# An antibody Fv on the helix and strand face of a YbjQ family protein

The surface this antibody covers runs from a helix, across neighbouring strands, to a proline-rich loop. It belongs to a YbjQ family protein from Micrococcales. The VL domain lies mainly along the helix, while VH reaches over the helix's end to the strands. Every structure and outcome here comes from prediction, and no binding has been measured.

Target: MSDQPAPQRGPDWRTAGWPIPVTTAFDFPDLEVRTTIGAVSGVYATSLGLARGVSASFSALARGEVVDMTALLAEARHHALQRVVGEAQRHGGNALLGVRFDSNEVGQGQIIEIHCYGTAVVVGARRP

Starting Fv: VH: EVQLQESGTELVKPGASVKISCKASGYDLEVHPLHWVKQRPEQGLEWIGYIFPAKDTIKYNEKFKVKATLTADQSSSTAYMQLNSLTSEDSAVYFCKRNETKDGSDRYWGQGTTLTVSS VL: DIELTQSPSSLSASLGGKVTITCKASQDVYDLFGWYQHKPGKGPRLLIHYEGSSGPGIPSRFRGSGSGRDYSFSISNLEGGDIATYYCLQQYYTLTFGGGTKLEIK

The predicted pose of the binder on its target:
């Protein structure tokens, strides 16, 4: 499978440069966890109803144009992770492990809530 | 207690190079990015770059990419900034700085190194 | 890169008075933001950092607020020792500074 994402109008969390190393794995091949700080999380909520109703492309969404919805969700995941990166740094973390995303619809489907979480750690170089 | 101790005042001639040091104590140098900052009255504070030794990552402000070279020696807990091809525009105070954490230590800046480039 | 627009560039105020300095970031910096005092011959001194928290030994007359892109800093009950240049600073990614505010007290 090609790992190249479709062209995006907003940021994609997979391709964005982060201030600290971020992984969905539970270690880094080239880094050693020196200290585990703890779980960190962030939530980003966006209105599906507002995006559908306010966007000039709401009719396009109703016609099944997946690109706009994909861009919206990619942007939401990016923002949620930005908050988690901020939380990690505020607590002295220099890396994030085990990053996960959950999404929920709330407000009878009017709101998408993206929850991002992971483990903030302090890493150093691996010793031979 | 975090402390950053810089090398002392330098007087150098144009065209020379200088290597400014920043000795870190109270924490492990490699686990936090260490920034370098230039201060002149009319220019304010300018970010030069950072080094994150654990990841072997160096990032420069494009303005300083040719002028400055950042290194670190983990065994002596000392970071270095070399400035090349010195001119009078390089006369400034140079600070090393670590990012704050929630504990809010005011020791996260070095005391500054005054560099004077004179003919 | 993240730009900080600090206003004003200079201020003149009376002892016992109050001043306010603002700083706007070009993007959200997620409150990884601080205010520093700089006097000649000394390293910058942390005044206010995350969530408006004061640095060590900083009097409550120094106050910070804001979030996202918009941050504000004030000094009340101005003293002669407050004559300095004040900088906003973000450390979310890289390190960038506002242009500074020179404070003079009459």
């Amino acid at each position: 499978m090609s790992d190249q994402p479709a062209p995006q109008r907003g940021p994609d969390w997979r391709t964005a440069g982060w201030p600290i190393p971020v992984t969905t794995a539970f270690d880094f091949p080239d880094l050693e966890v020196r200290t585990t700080i703890g779980a960190v999380s962030g939530v980003y909520a966006t209105s599906l109803g507002l995006a559908r109703g306010v966007s000039a492309s709401f009719s396009a969404l109703a016609r099944g144009e997946v690109v706009d919805m994909t861009a919206l969700l990619a942007e939401a995941r990016h923002h949620a992770l930005q908050r988690v990166v901020g939380e990690a740094q505020r607590h002295g973390g220099n890396a994030l492990l085990g990053v996960r995303f959950d999404s929920n619809e709330v407000g009878q489907g009017q709101i998408i809530e993206i929850h991002c979480y992971g483990t903030a750690v302090v890493v150093g170089a691996r010793r031979p | 207690e975090v402390q950053l101790q810089e090398s002392g005042t330098e007087l150098v001639k144009p065209g020379a190079s200088v290597k400014i040091s920043c000795k870190a104590s109270g924490y492990d140098l490699e686990v936090h990015p260490l920034h370098w900052v230039k201060q002149r009255p009319e220019q304010g504070l300018e970010w030069i770059g950072y080094i994150f030794p654990a990841k072997d990552t160096i990032k420069y402000n494009e303005k300083f990419k040719v002028k400055a070279t950042l290194t670190a020696d983990q065994s002596s807990s000392t970071a270095y900034m070399q400035l090349n091809s010195l001119t009078s525009e390089d006369s400034a105070v140079y600070f090393c700085k670590r990012n704050e954490t929630k504990d809010g230590s005011d020791r996260y800046w070095g005391q500054g190194t005054t560099l004077t480039v004179s003919s | 890169d993240i730009e900080l627009t600090q206003s004003p560039s200079s201020l003149s105020a009376s002892l016992g008075g109050k001043v306010t300095i603002t700083c706007k970031a070009s993007q959200d910096v997620y409150d990884l933001f601080g205010w520093y005092q700089h006097k000649p011959g000394k390293g910058p001194r942390l005044l206010i950092h995350y969530e408006g928290s004061s640095g060590p030994g900083i009097p409550s007359r120094f106050r910070g607020s804001g979030s996202g892109r918009d941050y504000s800093f004030s000094i009340s009950n101005l003293e002669g020792g407050d004559i300095a240049t004040y900088y906003c600073l973000q450390q979310y990614y890289t390190l960038t500074f506002g242009g500074g505010t020179k404070l003079e007290i009459k």

Numbering is sequential along each chain rather than by an antibody scheme. Binder residues are labelled VH or VL, and unlabelled ones are the target's. Each variant is built on and compared with the reference, the best design so far.

## The helix and the strand edge

The first variant changes VH threonine 101 to isoleucine, where the threonine rests against Gly92, just past the helix. It ranks worse and has no reliable pose. A larger, nonpolar side chain may suit this turn poorly.

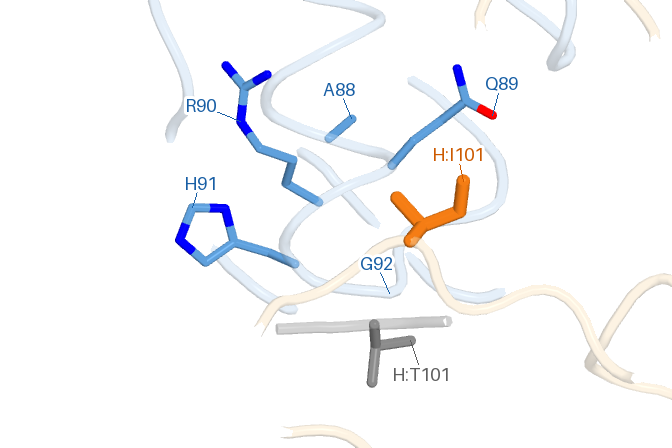
VH threonine 101 to isoleucine, overlaid on the reference pose near Arg90, His91 and Gly92, with the old side chain gray, the new one orange and target residues blue. Dashes in these pictures mark polar contacts in a single prediction; some don't hold up in repeat predictions, and the text doesn't count them.

Next come VH aspartate 28 to tryptophan and VL aspartate 31 to tryptophan. The former forms a salt bridge with Arg34, and the latter grazes Arg90. Predicted affinity is lower, and the binder's placement is uncertain. Removing two negative charges near arginines is a plausible cause.

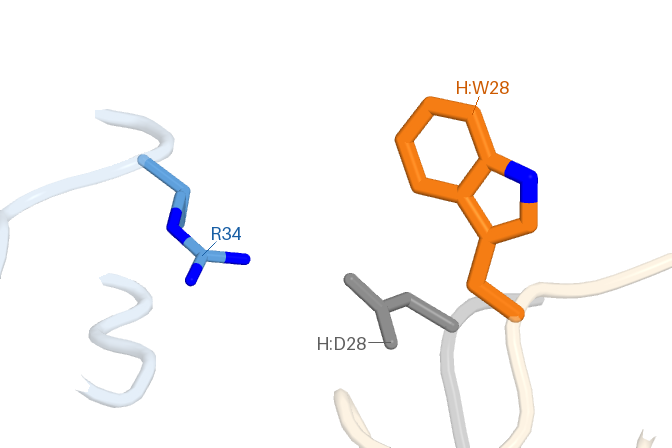
VH aspartate 28 to tryptophan, overlaid on the reference pose beside Arg34.

VL tyrosine 30 to tryptophan alters a ring that lies on Gln82 and Arg83 and hydrogen bonds to Gln82, while its backbone bonds to Arg90. The variant ranks worse, without a dependable pose. The double ring may be too bulky here.

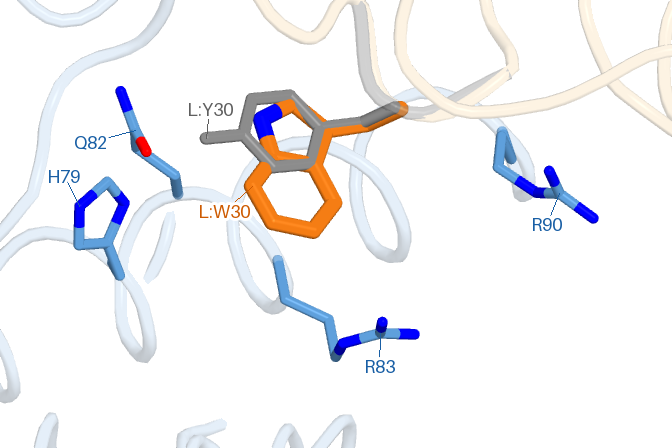
VL tyrosine 30 to tryptophan, with His79, Gln82, Arg83 and Arg90.

VH glutamate 30 to tryptophan is paired with VL tyrosine 92 to leucine. The glutamate pairs with Arg34, touches Gly124 and hydrogen bonds to the Ala125 backbone. The tyrosine covers Pro19, Val85 and Gly86, with a backbone bond to Gln89. Predicted affinity falls, and no clear pose emerges. Either the lost charge or the lost ring could be responsible.

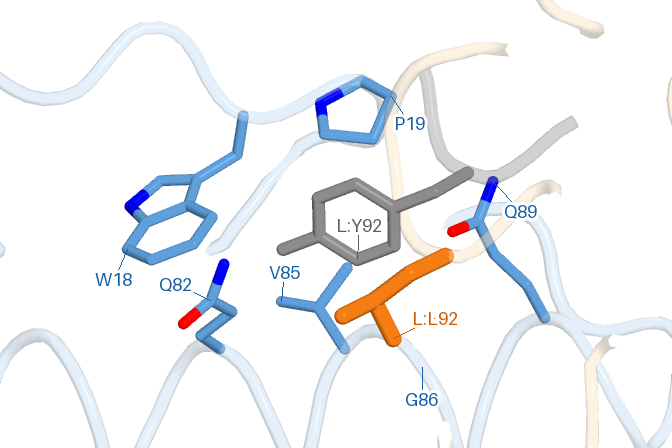
VL tyrosine 92 to leucine, near Pro19, Val85, Gly86 and Gln89.

Another variant combines VH glutamate 30 to tyrosine, at that same Arg34 contact, with VH lysine 102 to leucine, whose backbone bonds to the backbone of Arg90. It ranks worse and cannot be placed with confidence. Leucine could still make the backbone bond, so suspicion falls on the missing glutamate, though the edits are not separated.

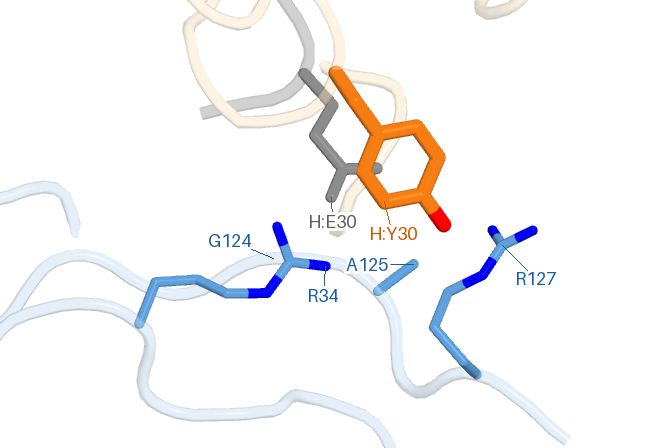
VH glutamate 30 to tyrosine, overlaid on the reference pose near Arg34, Ala125 and Arg127.

VH glutamate 100 to phenylalanine comes with VL tyrosine 30 to phenylalanine. The glutamate has no lasting target contact, and the tyrosine is the ring on Gln82 and Arg83. Predicted affinity is higher, and both edits enter the reference. VL Phe30 keeps the packing without the hydrogen bond to Gln82, while VH Phe100 makes no steady contact. Elsewhere, VL Asp31 gains a salt bridge to Arg90 and VH Thr101 leaves Gly92. The hydroxyl appears dispensable, but neither edit can be credited alone.

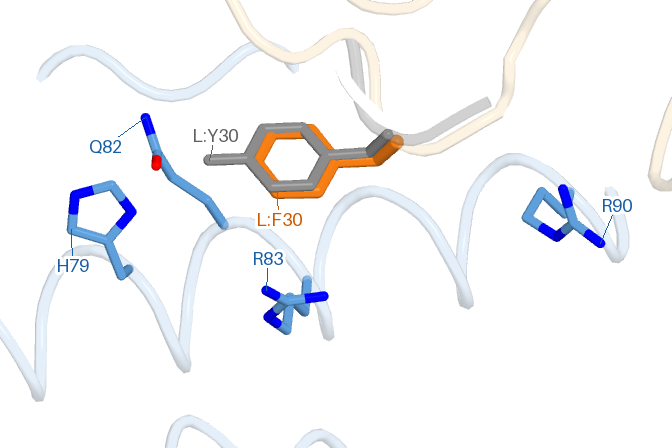
VL tyrosine 30 to phenylalanine, with His79, Gln82, Arg83 and Arg90.

## Around Asn94, Arg90 and Arg34

VH phenylalanine 52 to tryptophan enlarges a ring that sits against Asn94. The variant ranks better and becomes the reference. Tryptophan keeps Asn94 and also reaches Ile20, probably burying more nonpolar surface by bridging strand and loop.

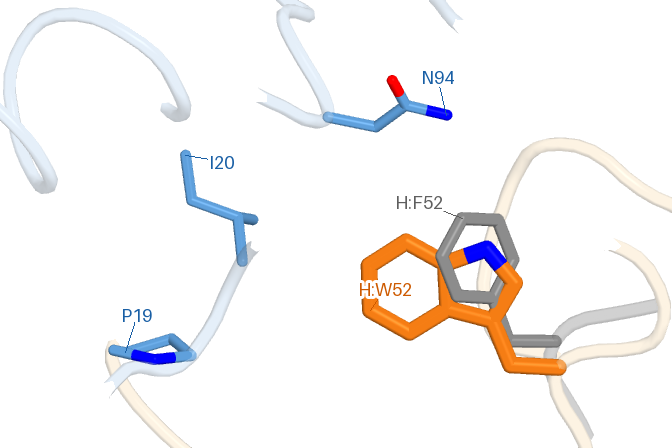
VH phenylalanine 52 to tryptophan, beside Pro19, Ile20 and Asn94.

VL aspartate 28 to leucine and VL leucine 32 to lysine follow. The aspartate only brushes His79, whereas the leucine lies against Gly86 and Gln89. Predicted affinity is much lower, with no trustworthy pose. Lysine would put a positive charge on a packed surface near Arg90, though the lost aspartate may matter too.

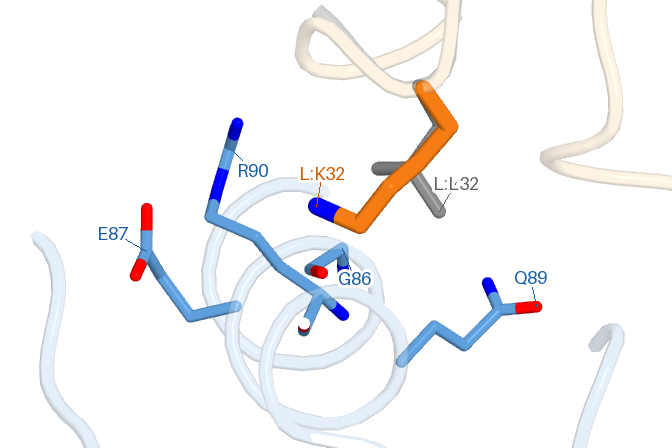
VL leucine 32 to lysine, overlaid on the reference pose near Gly86, Gln89 and Arg90.

VH glutamate 30 to tyrosine now appears alone. In this reference the glutamate forms salt bridges with Arg34 and Arg127 and bonds to the Ala125 backbone. The variant ranks far worse. Tyrosine holds no steady contact, and VL Tyr92 loses its packing on Gln82. A neutral ring apparently cannot replace a carboxylate between these arginines.

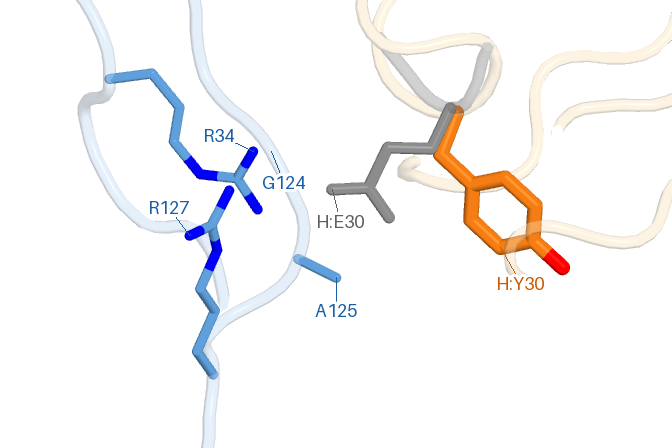
VH glutamate 30 to tyrosine, with Arg34, Gly124, Ala125 and Arg127.

## The rim and the middle of the helix

VH threonine 57 to valine accompanies VL glutamate 51 to isoleucine. The threonine has no regular target contact, and the glutamate just skims Arg90. Predicted affinity drops sharply, and the pose is unresolved. Losing an acid near Arg90 may contribute, but such slight contacts do not explain so large a drop.

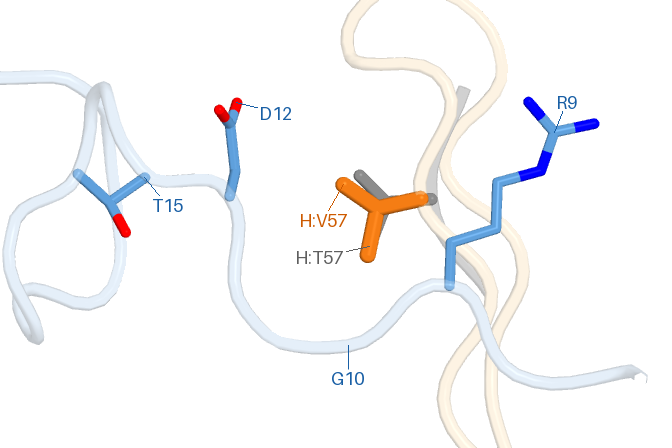
VH threonine 57 to valine, with Arg9, Gly10, Asp12 and Thr15.

VH glutamate 30 to tyrosine, at the arginine pair, is next joined by VL tyrosine 92 to aspartate. That tyrosine covers Pro19, Gln82, Val85 and Gly86 and hydrogen bonds with Gln82 and Gln89. The result ranks far worse and lacks a credible pose. The VH edit was already very costly alone, so any further harm from a charge on this largely nonpolar patch is uncertain.

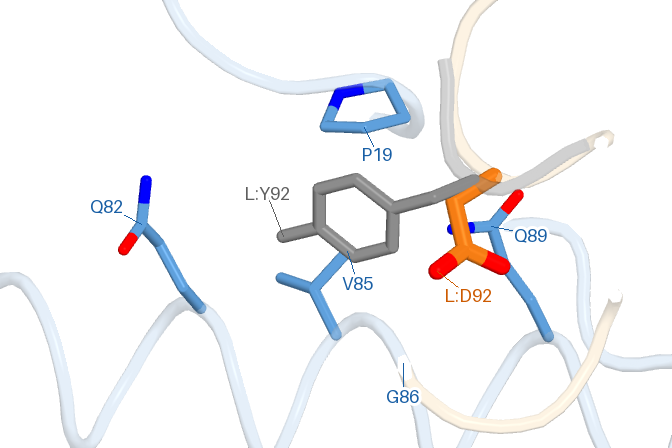
VL tyrosine 92 to aspartate, overlaid on the reference pose near Pro19, Val85 and Gly86.

VL phenylalanine 30 to tyrosine and VL tyrosine 92 to tryptophan change two rings along the helix. The first touches His79, Gln82 and Arg83, and the second covers the Pro19 patch. The ranking is essentially unchanged, so the reference stays. VL Tyr30 regains its hydrogen bond to Gln82 but leaves His79. VL Trp92 covers the same residues as before, without the bond to the Gln82 backbone. The edits may each be neutral, or they may cancel.

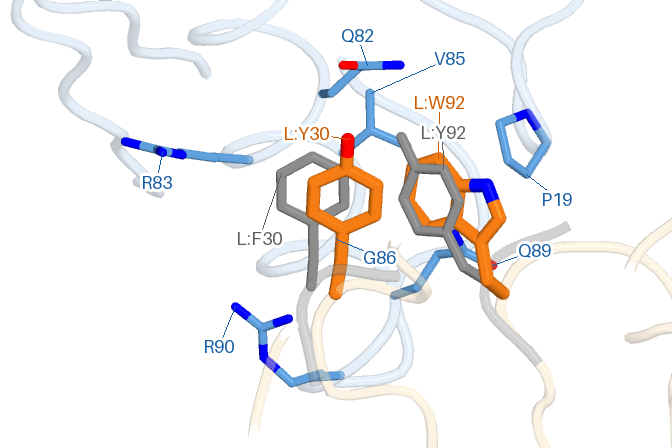
VL tyrosine 92 to tryptophan and VL phenylalanine 30 to tyrosine, with Pro19, Gln82, Arg83 and Gly86.

VH threonine 57 to serine and VL aspartate 28 to threonine involve residues whose only contact is the aspartate's faint one with His79. Predicted affinity is far lower. Neither new residue holds a contact, the binder shifts, and VL Tyr92 stops packing on Gln82. The original residues might support loop shape, but the contacts leave the cause unclear.

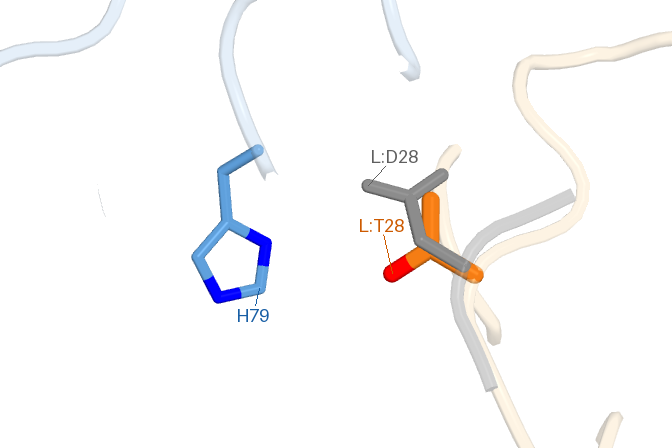
VL aspartate 28 to threonine, near His79.

## The strands and the helix end

VH alanine 54 to tryptophan is made with VL aspartate 31 to glutamine. The alanine touches Gly124, and the aspartate forms the salt bridge with Arg90. This variant ranks worse. The tryptophan spreads over Pro21, Leu31, Val123 and Gly124, the glutamine hydrogen bonds to Arg90, and VL Glu51 now packs against that arginine. The lost charge pair may outweigh the added packing, or the large ring may fit with strain.

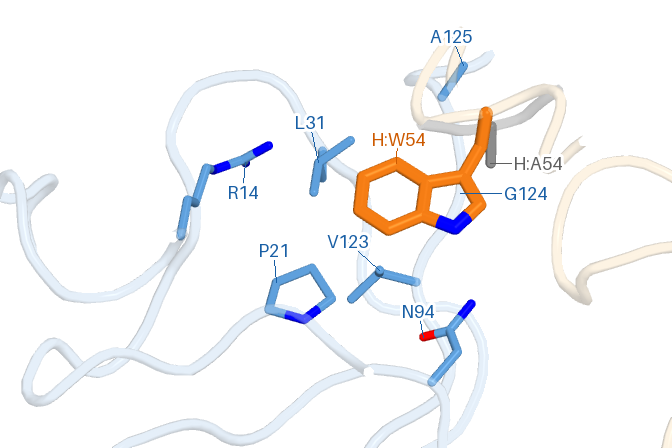
VH alanine 54 to tryptophan, with Pro21, Leu31, Val123 and Gly124.

VH histidine 32 to tyrosine is combined with VL tyrosine 92 to tryptophan. The histidine lightly contacts Gly92 and Asn94, while the tyrosine covers Pro19 and the helix. Predicted affinity rises, and both edits are carried forward. VH Tyr32 packs against Gly92 and Asn94 and hydrogen bonds to the Gly92 backbone. VL Trp92 keeps the old packing but loses the hydrogen bonds to Gln82 and Gln89. The new VH contacts are a plausible source of the gain, although neither edit is tested alone.

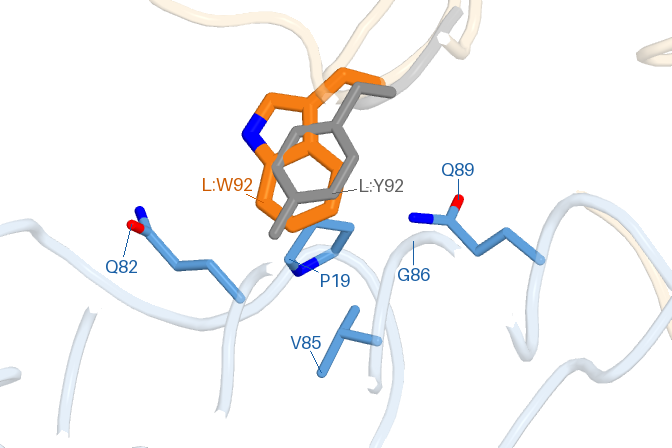
VL tyrosine 92 to tryptophan, against Pro19, Gln82, Val85 and Gly86.

VH tyrosine 50 to threonine shrinks a residue with no persistent target contact. It ranks worse. Threonine makes no such contact either, so the cause may be indirect, such as weaker support for nearby loops.

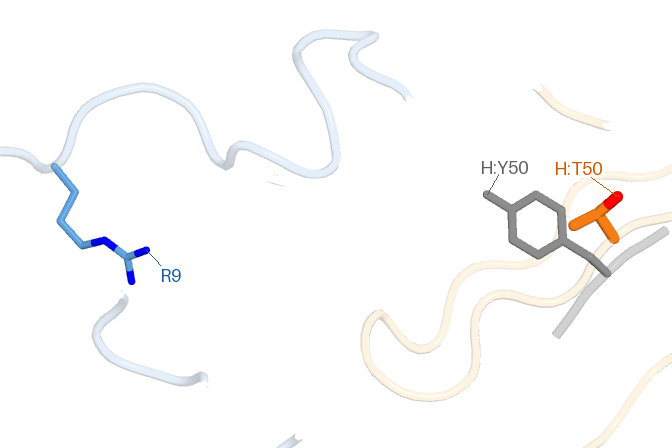
VH tyrosine 50 to threonine, near Arg9.

VL phenylalanine 30 to leucine replaces the ring lying on His79, Gln82 and Arg83. Predicted affinity is lower. Leucine keeps Gln82, Arg83 and the backbone bond to Arg90 but misses His79, and VL Leu32 loses Gly86. A flat, six-membered ring seems to fit better than either leucine or tryptophan.

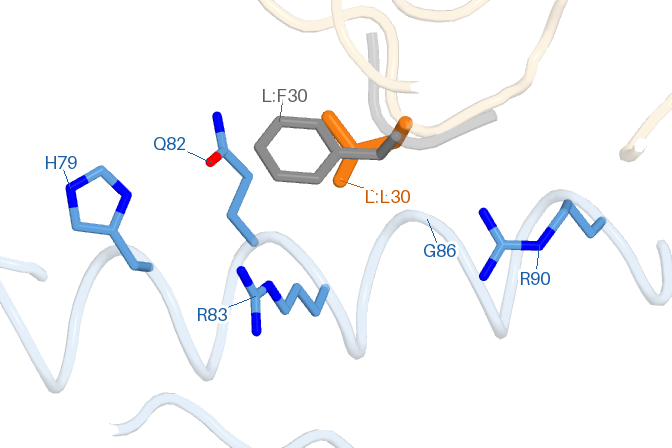
VL phenylalanine 30 to leucine, with His79, Gln82, Arg83 and Gly86.

## What the surface asks for

The best design carries VH Tyr32, Trp52 and Phe100 together with VL Phe30 and Trp92. It ranks far better than the start, and its predicted interface is moderately confident.

Final Fv: VH: EVQLQESGTELVKPGASVKISCKASGYDLEVYPLHWVKQRPEQGLEWIGYIWPAKDTIKYNEKFKVKATLTADQSSSTAYMQLNSLTSEDSAVYFCKRNFTKDGSDRYWGQGTTLTVSS VL: DIELTQSPSSLSASLGGKVTITCKASQDVFDLFGWYQHKPGKGPRLLIHYEGSSGPGIPSRFRGSGSGRDYSFSISNLEGGDIATYYCLQQWYTLTFGGGTKLEIK

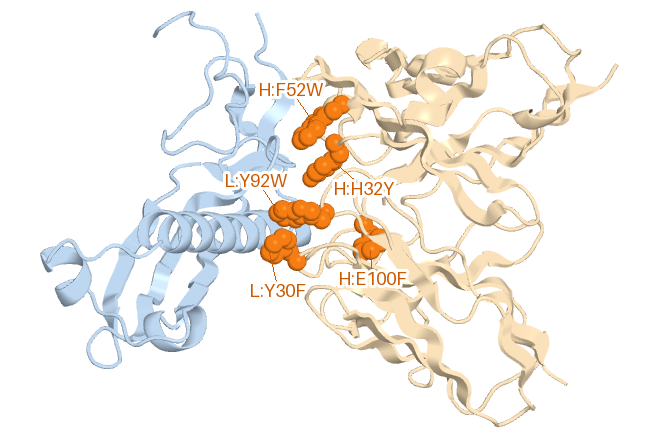
The final complex, with the target pale blue, the binder pale orange and side chains that differ from the start as orange spheres.

The predictions favor acids facing the arginines. The clearest case is VH Glu30 at Arg34, with weaker evidence from paired edits for VH Asp28 beside it and VL Asp31 near Arg90.

They also favor aromatic rings matched to their sites: tryptophan at VH 52 to span Ile20, Pro21 and Asn94, phenylalanine or tyrosine at VL 30 along the helix, and tyrosine or tryptophan at VL 92 over Pro19 and Val85. Tyrosine at VH 32, which can bond to the Gly92 backbone, appears in the best design, as does a nonpolar VL Leu32 against Gly86.

They argue against trading those acids for neutral side chains, placing isoleucine at VH 101, or assuming that more contacts mean a better design. Residues with little or no target contact also call for care, since variants altering VH Tyr50, VH Thr57, VL Asp28 or VL Glu51 all rank worse.